Antibody Fv variants against a Flavobacterium CDGSH iron-sulfur domain-containing protein

The target, the CDGSH protein from Flavobacterium: MSKTKLTVTKNGFIKIDGDFEIVDQEGKVYDLQGRTALGLCRCGLSANKPFCDGAHRNGFEHEPTAFDLPPMKAK

The starting Fv: VH: QITLKESGPTLVKPTQTLTLTCTVSGFSLTNYQVHWIRQPPGKALEWLGVIFSDDRKDYNAAFMSRLTITKDNSKNQVVLTMNNMDPVDTATYYCARFDIFVNSDDYWGQGTLVTVSS VL: DIQMTQSPSSLSASVGDRVTITCKASQDVSIELAWYQQKPGKAPKLLIYDVYYRHTGVPDRFSGSGYGTDFTFTISSLQPEDIATYFCQQDFSKTLTFGQGTKLEIK

In silico complex, binder last:
């Protein structure tokens, strides 16, 4: 309950669930209207970016499998 | 208040073209997608297609050869056209606004029964 | 197309009973599975989306579980107003498909 969870879905969106804010590139907060769970676009085709609208069903394919990122750069 | 209402003929003869109009109120078609779904009497719902806010369309492959969905944003209308109607196409036809990916309230029209018979 | 098969086709239960309905997809639909309620002569209403999430205003007695191909819908304590037909629906593929429905009756 304390950690916001992001789940990358097969052929689809990122499900974000928890306590979070979404801000645009200028730092303005999107009004989520009290939502604590929603889908974010991964396919680039949503008409409501950054939110998912189901457009990924038009041929977006990805089987997400977690992997380790490279080590952080040394100072 | 958000509403969707289907209008058009309730009786169509085999081989004729069905045209149904969904008139929406309380929201802009430039911001929301609208779906067409039908339900044959006593049977499962069948999704027909969607028109997105940016005018992209997805159709059910089973109907794609005879189905067209268009809209006019200024008239608040979404239009379903289905060619070559057959008695098996008898169903209640719904237009709906739903966006389950952001947990929006879903809004459905009351539905219109279209009977296809000689 | 992905076929959605529900069990049972119909079911009769008493007020206060726990009711369970299952839905099987012919192919993996991940978590993209919803449950709808439909009363006679009315359009369907969304109850559950993405397997687990209750739509706004849906009572806590409605819940869902599953992943991939096997999904379960539960009413923890049946109320008189829950008499309806219930449908599962997948939105994983381009063509959205619905289960055939489960008719729920009291007694």
């Amino acid at each position: 309950m304390s950690k916001t969870k992001l789940t990358v879905t097969k052929n689809g969106f990122i499900k974000i669930d928890g306590d979070f804010e979404i801000v645009d590139q200028e730092g303005k907060v999107y009004d989520l209207q009290g939502r604590t769970a929603l889908g974010l676009c991964r396919c680039g085709l949503s008409a409501n970016k950054p939110f998912c609208d189901g457009a990924h069903r038009n041929g977006f394919e990805h089987e997400p499998t977690a992997f380790d990122l490279p080590p952080m750069k040394a100072k | 208040q958000i509403t969707l209402k289907e209008s058009g003929p309730t009786l169509v003869k085999p081989t004729q073209t069905l045209t149904l109009t969904c008139t929406v109120s309380g929201f802009s078609l430039t911001n929301y997608q609208v779906h067409w779904i039908r339900q044959p009497p006593g049977k499962a719902l069948e999704w027909l297609g969607v028109i997105f806010s940016d005018d992209r369309k997805d159709y059910n492959a089973a109907f794609m050869s005879r189905l067209t969905i268009t809209k006019d944003n200024s008239k608040n209308q979404v239009v379903l056209t289905m060619n070559n109607m057959d008695p098996v196409d008898t169903a209640t036809y719904y237009c709906a606004r739903f966006d389950i990916f952001v947990n929006s309230d879903d809004y459905w029209g009351q539905g219109t029964l279209v009977t296809v018979s000689s | 197309d992905i076929q959605m098969t529900q069990s049972p086709s119909s079911l009769s239960a008493s007020v206060g009973d726990r009711v369970t309905i299952t839905c099987k997809a012919s192919q993996d639909v991940s978590i993209e599975l919803a449950w709808y309620q439909q009363k006679p002569g009315k359009a369907p209403k969304l109850l559950i989306y993405d397997v687990y999430y209750r739509h706004t205003g849906v009572p806590d007695r409605f819940s869902g579980s599953g992943y991939g191909t096997d999904f379960t819908f539960t009413i923890s304590s049946l109320q008189p107003e829950d008499i309806a037909t219930y449908f599962c629906q997948q939105d994983f593929s381009k063509t959205l498909t619905f289960g055939q429905g489960t008719k729920l009756e009291i007694k």

Binder residues are marked HC (heavy chain) or LC (light chain), and unmarked residues belong to the target. Numbering runs sequentially along each chain and follows no antibody scheme. All structures and mutation effects were computed predictions, with nothing measured.

The site had two parts. The light chain lay mainly against the strands carrying T9, F13, K15 and D17 and the loop at K10 and N11. The heavy chain mainly met the stretch from L45 to N58, which includes the acidic D53 and a short helix ending at R57. Each trial mutated the best design so far, called the template, beginning with the starting Fv.

Trial 1. Variant LC D50Q + LC F92E showed a large loss in predicted affinity. LC D50 had formed a salt bridge with K15, and LC F92 had packed against K10 and N11. The variant could not be placed reliably on the target, so losing the ion pair, the aromatic ring or both may have been responsible.

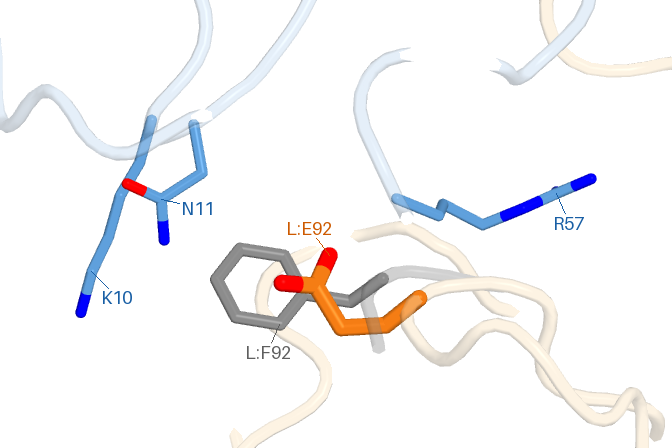
LC F92E near K10, N11 and R57, with the old side chain gray, the new one orange and target residues blue. Dashes in these pictures mark polar contacts in a single prediction; a bond that most other predictions lack is treated as absent in the text.

Trial 2. When HC D58N + HC F98Y was modeled, the complex was stabilized. HC N58 kept the aspartate's hydrogen bond to target N58. HC F98 had made no consistent contact, whereas the tyrosine hydrogen-bonded to R57, although HC F52 lost its packing on D53. The added hydroxyl was a plausible source of the gain, but removing the aspartate's charge could also have helped. Both mutations entered the template.

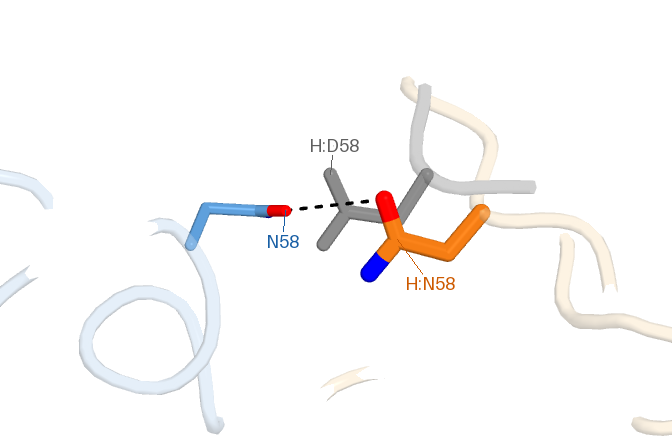
HC D58N beside target N58.

Trial 3. Versus the template, HC Y98E + LC S30H was predicted to be the weaker binder. The glutamate gave up the tyrosine's hydrogen bond and only grazed R57, perhaps too short to exploit its opposite charge. LC position 30 stayed at the fringe, near K10. New contacts from HC F52 to G54 and A55, and from HC R56 to the L45 backbone, apparently did not compensate.

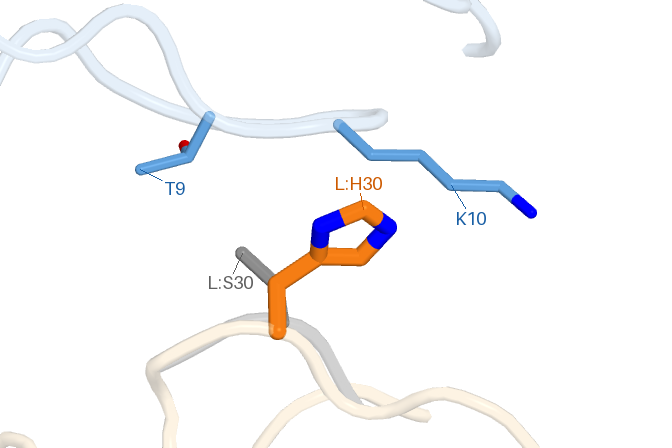
LC S30H near T9 and K10.

Trial 4. Introducing HC N103W + LC E32D gave much looser predicted binding. HC N103 had hydrogen-bonded to R57, while LC E32 had packed on F13, hydrogen-bonded to H56 and formed a salt bridge with R57. No dependable pose emerged, but a bulky indole and a shortened acid could each have disturbed this polar network.

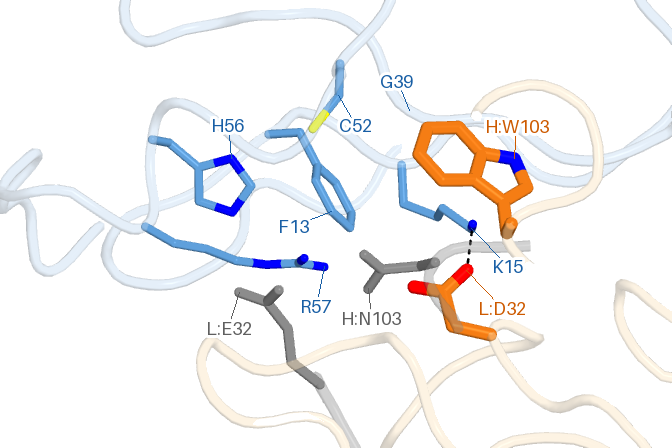
HC N103W + LC E32D among F13, K15, G39, C52, H56 and R57.

Trial 5. For HC F101T + LC S93D, computed binding was far lower. In the template, HC F101 rested against R35 and F51, while LC S93 only brushed R57. Threonine offers much less packing surface than phenylalanine, making it the likelier culprit, though the variant's placement was too uncertain to show this.

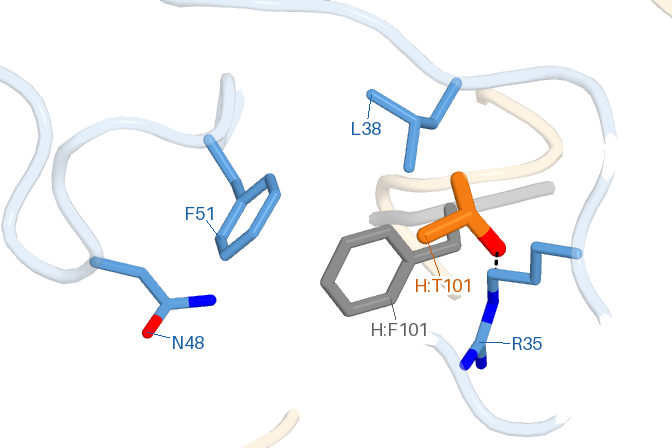
HC F101T near R35, L38, N48 and F51.

Trial 6. Modeling suggested that LC S30Q + LC E32H greatly loosened binding, leaving no well-defined complex. LC S30 had scarcely reached T9 and K10, whereas LC E32 had engaged F13, H56 and R57. Histidine cannot supply a negative charge for the arginine. As in trial 4, suspicion fell on losing the glutamate, though it was again one of two mutations.

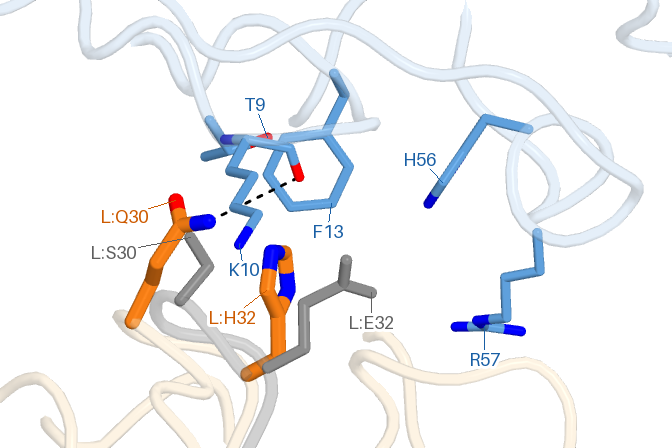
LC S30Q + LC E32H with T9, K10, F13, H56 and R57.

Trial 7. Variant LC F92Y + LC S93G lost predicted affinity. The tyrosine kept the packing on N11 and added a hydrogen bond to it, but no longer packed on K10. Glycine, like serine, hardly touched R57. The new bond may have been a poor trade for contact with the lysine, or glycine may have made the loop too flexible.

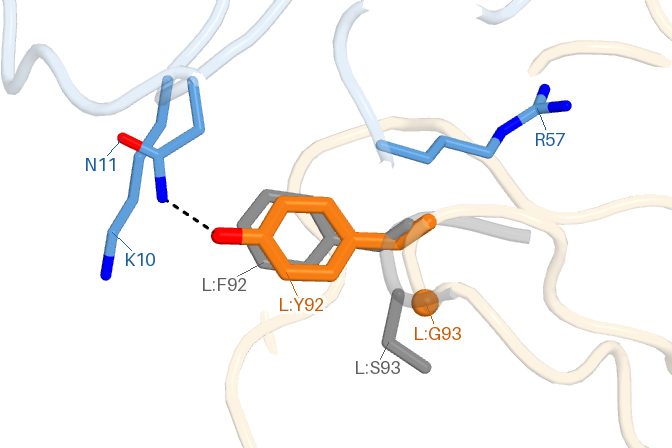
LC F92Y + LC S93G beside K10, N11 and R57.

Trial 8. When HC D54G + LC Y53A was modeled, the complex was strongly destabilized. HC D54 had sat against A47, and LC Y53 had covered K15, D17 and A37 while hydrogen-bonding to D17. The variant had no trustworthy pose, but trimming both side chains presumably removed support from both parts of the site.

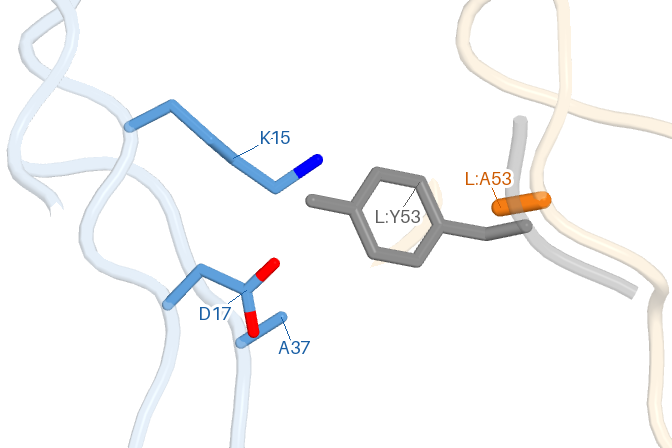
LC Y53A near K15, D17 and A37.

Trial 9. Compared with the template, HC N103L + LC Y53R was expected to bind more weakly. Leucine exchanged the hydrogen bond to R57 for packing on F13. Arginine formed a salt bridge with D17 and still met A37, but left K15, possibly repelled by its like charge. LC Y52 gained a hydrogen bond to D17, while LC I31 lost its packing on F13 and LC E32 its bond to H56, so the cost may have been spread across several residues.

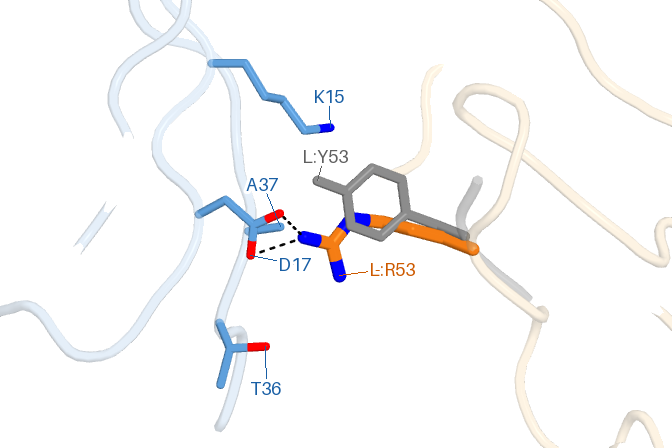
LC Y53R with K15, D17, T36 and A37.

Trial 10. Introducing HC F52E + LC S93M made predicted binding far looser, with no credible placement of the Fv. HC F52 had made only glancing contact with D53, as had LC S93 with R57, so lost contacts explained little. Repulsion between the new glutamate and D53 was one possibility.

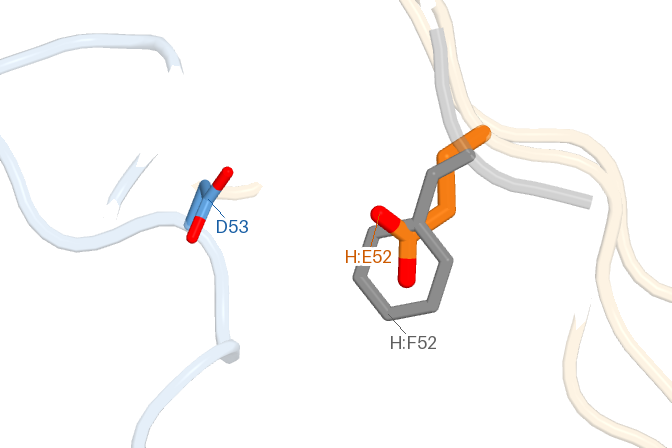
HC F52E beside D53.

Trial 11. For LC Y53V + LC F92T, modeled binding was much lower. One ring had lain over K15, D17 and A37, the other against K10 and N11. Small beta-branched side chains probably could not span those surfaces, and valine could not hydrogen-bond to D17. The new contacts remained unresolved.

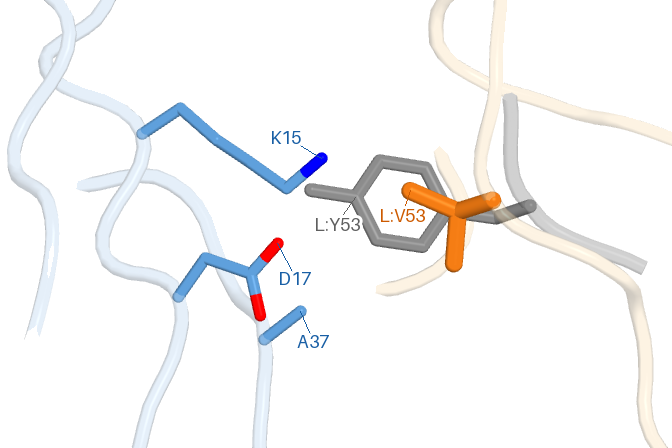
LC Y53V near K15, D17 and A37.

Trial 12. The modeled complex suggested that HC N103L + LC D91L tightened binding. HC L103 gave up the hydrogen bond to R57 and packed on F13, C52 and D53. LC L91 kept a backbone hydrogen bond to R57 but lost the aspartate's salt bridge and packing there. Meanwhile, HC F52 settled against D53 and A55, and HC R56 bonded to the L45 backbone. Better packing may have outweighed the polar losses, since R57 had other partners. Both mutations were carried forward.

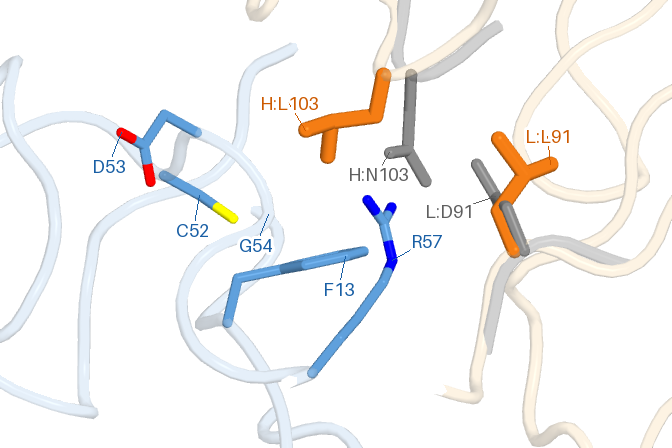
HC N103L + LC D91L among F13, C52, D53, G54 and R57.

Trial 13. Variant HC S53T + HC L103N gained predicted affinity. The restored asparagine traded the leucine's packing for the hydrogen bond to R57, and HC I100 picked up contact with C52. HC T53 only skimmed A47, much as serine had skimmed A47 and N48. Asparagine may have suited R57 better once LC D91 was gone, or threonine may have steadied its own loop. This variant became the template, with LC L91 retained.

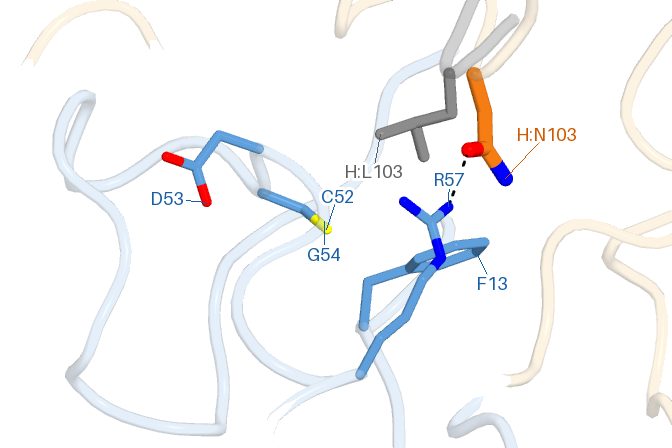
HC L103N among F13, C52, D53, G54 and R57.

Trial 14. When HC D54Y + HC R56F was modeled, the complex was destabilized. Tyrosine packed on A47 as aspartate had. Phenylalanine lay against target N58, abandoning the arginine's salt bridge with D53 and hydrogen bond to the L45 backbone. Those polar losses seemed the likeliest cause, and new packing of LC D28 on K10 did not offset them.

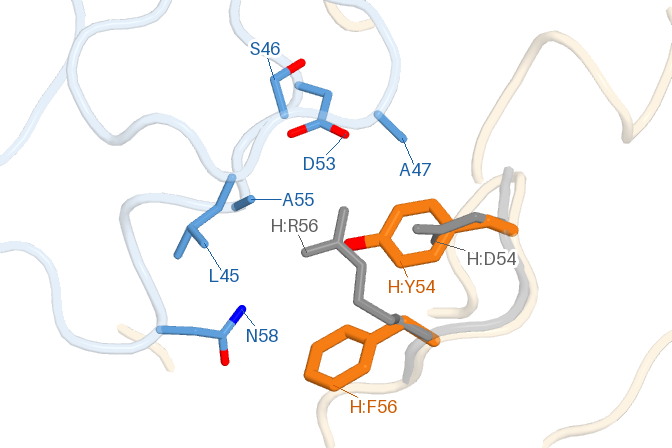
HC D54Y + HC R56F with target L45, S46, A47, D53, A55 and N58.

Trial 15. Versus the template, LC L91K + LC F92W was predicted to be a far weaker binder. Lysine kept the backbone hydrogen bond to R57, and tryptophan still packed on K10 and N11, even adding a bond to the K10 backbone. HC I100 lost contact with C52, but that hardly explained so large a drop. A positive charge near R57, or strain from the larger ring, may have contributed.

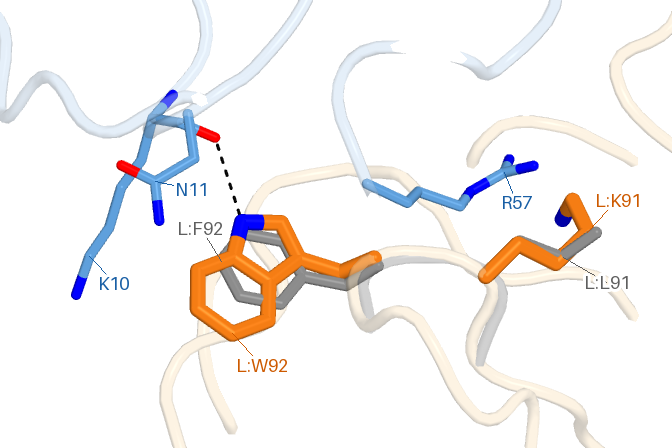
LC L91K + LC F92W beside K10, N11 and R57.

Trial 16. Introducing LC Y53R + LC F92Y loosened predicted binding. As before, arginine paired with D17 and packed on A37 but left K15, while tyrosine bonded to N11 and left K10. The added polar interactions appeared to be worth less than aromatic packing against the two lysines.

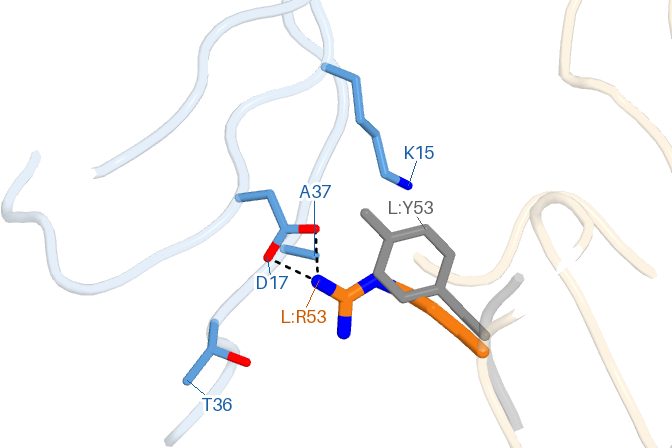
LC Y53R near K15, D17, T36 and A37.

The best design came from trial 13 and was predicted to bind far better than the start. It carried HC S53T + HC D58N + HC F98Y + LC D91L.

Its sequence: VH: QITLKESGPTLVKPTQTLTLTCTVSGFSLTNYQVHWIRQPPGKALEWLGVIFTDDRKNYNAAFMSRLTITKDNSKNQVVLTMNNMDPVDTATYYCARYDIFVNSDDYWGQGTLVTVSS VL: DIQMTQSPSSLSASVGDRVTITCKASQDVSIELAWYQQKPGKAPKLLIYDVYYRHTGVPDRFSGSGYGTDFTFTISSLQPEDIATYFCQQLFSKTLTFGQGTKLEIK

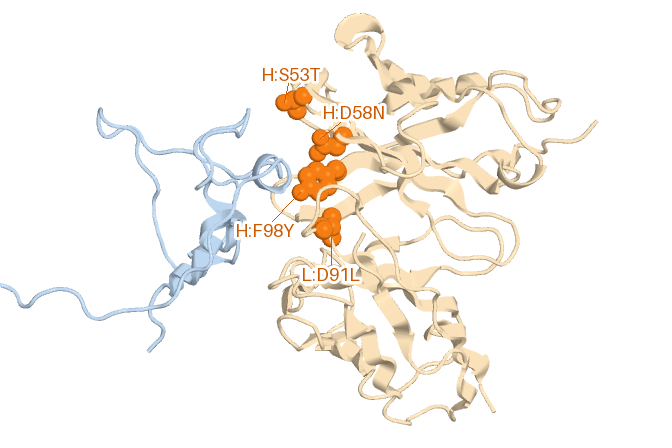
The whole final complex, with the target pale blue, the binder pale orange and side chains that differ from the start as orange spheres.

Because mutations came in pairs, preferences at single positions remained inferences. Around R57, the predictions favored hydrogen-bonding side chains at HC Y98 and HC N103, a full-length acid at LC E32 and a neutral leucine at LC position 91. On the strands and adjoining loop, they favored aromatic packing from LC Y53 and LC F92, with the acids LC D50 and LC D28 facing K15 and K10. Around D53, the best model used the positive HC R56, a backbone-directed hydrogen bond from HC Q33 and hydrophobic packing from HC F52 and HC I100. It also kept the HC F101 ring against R35 and F51, and the HC N58 amide bonded to target N58.

The predictions disfavored variants that shrank the contacting aromatics, replaced LC E32 or HC R56, or brought like charges toward D53, K15 or R57. An extra hydrogen bond or salt bridge did not ensure better predicted binding, particularly when it came at the expense of packing on K10 or K15.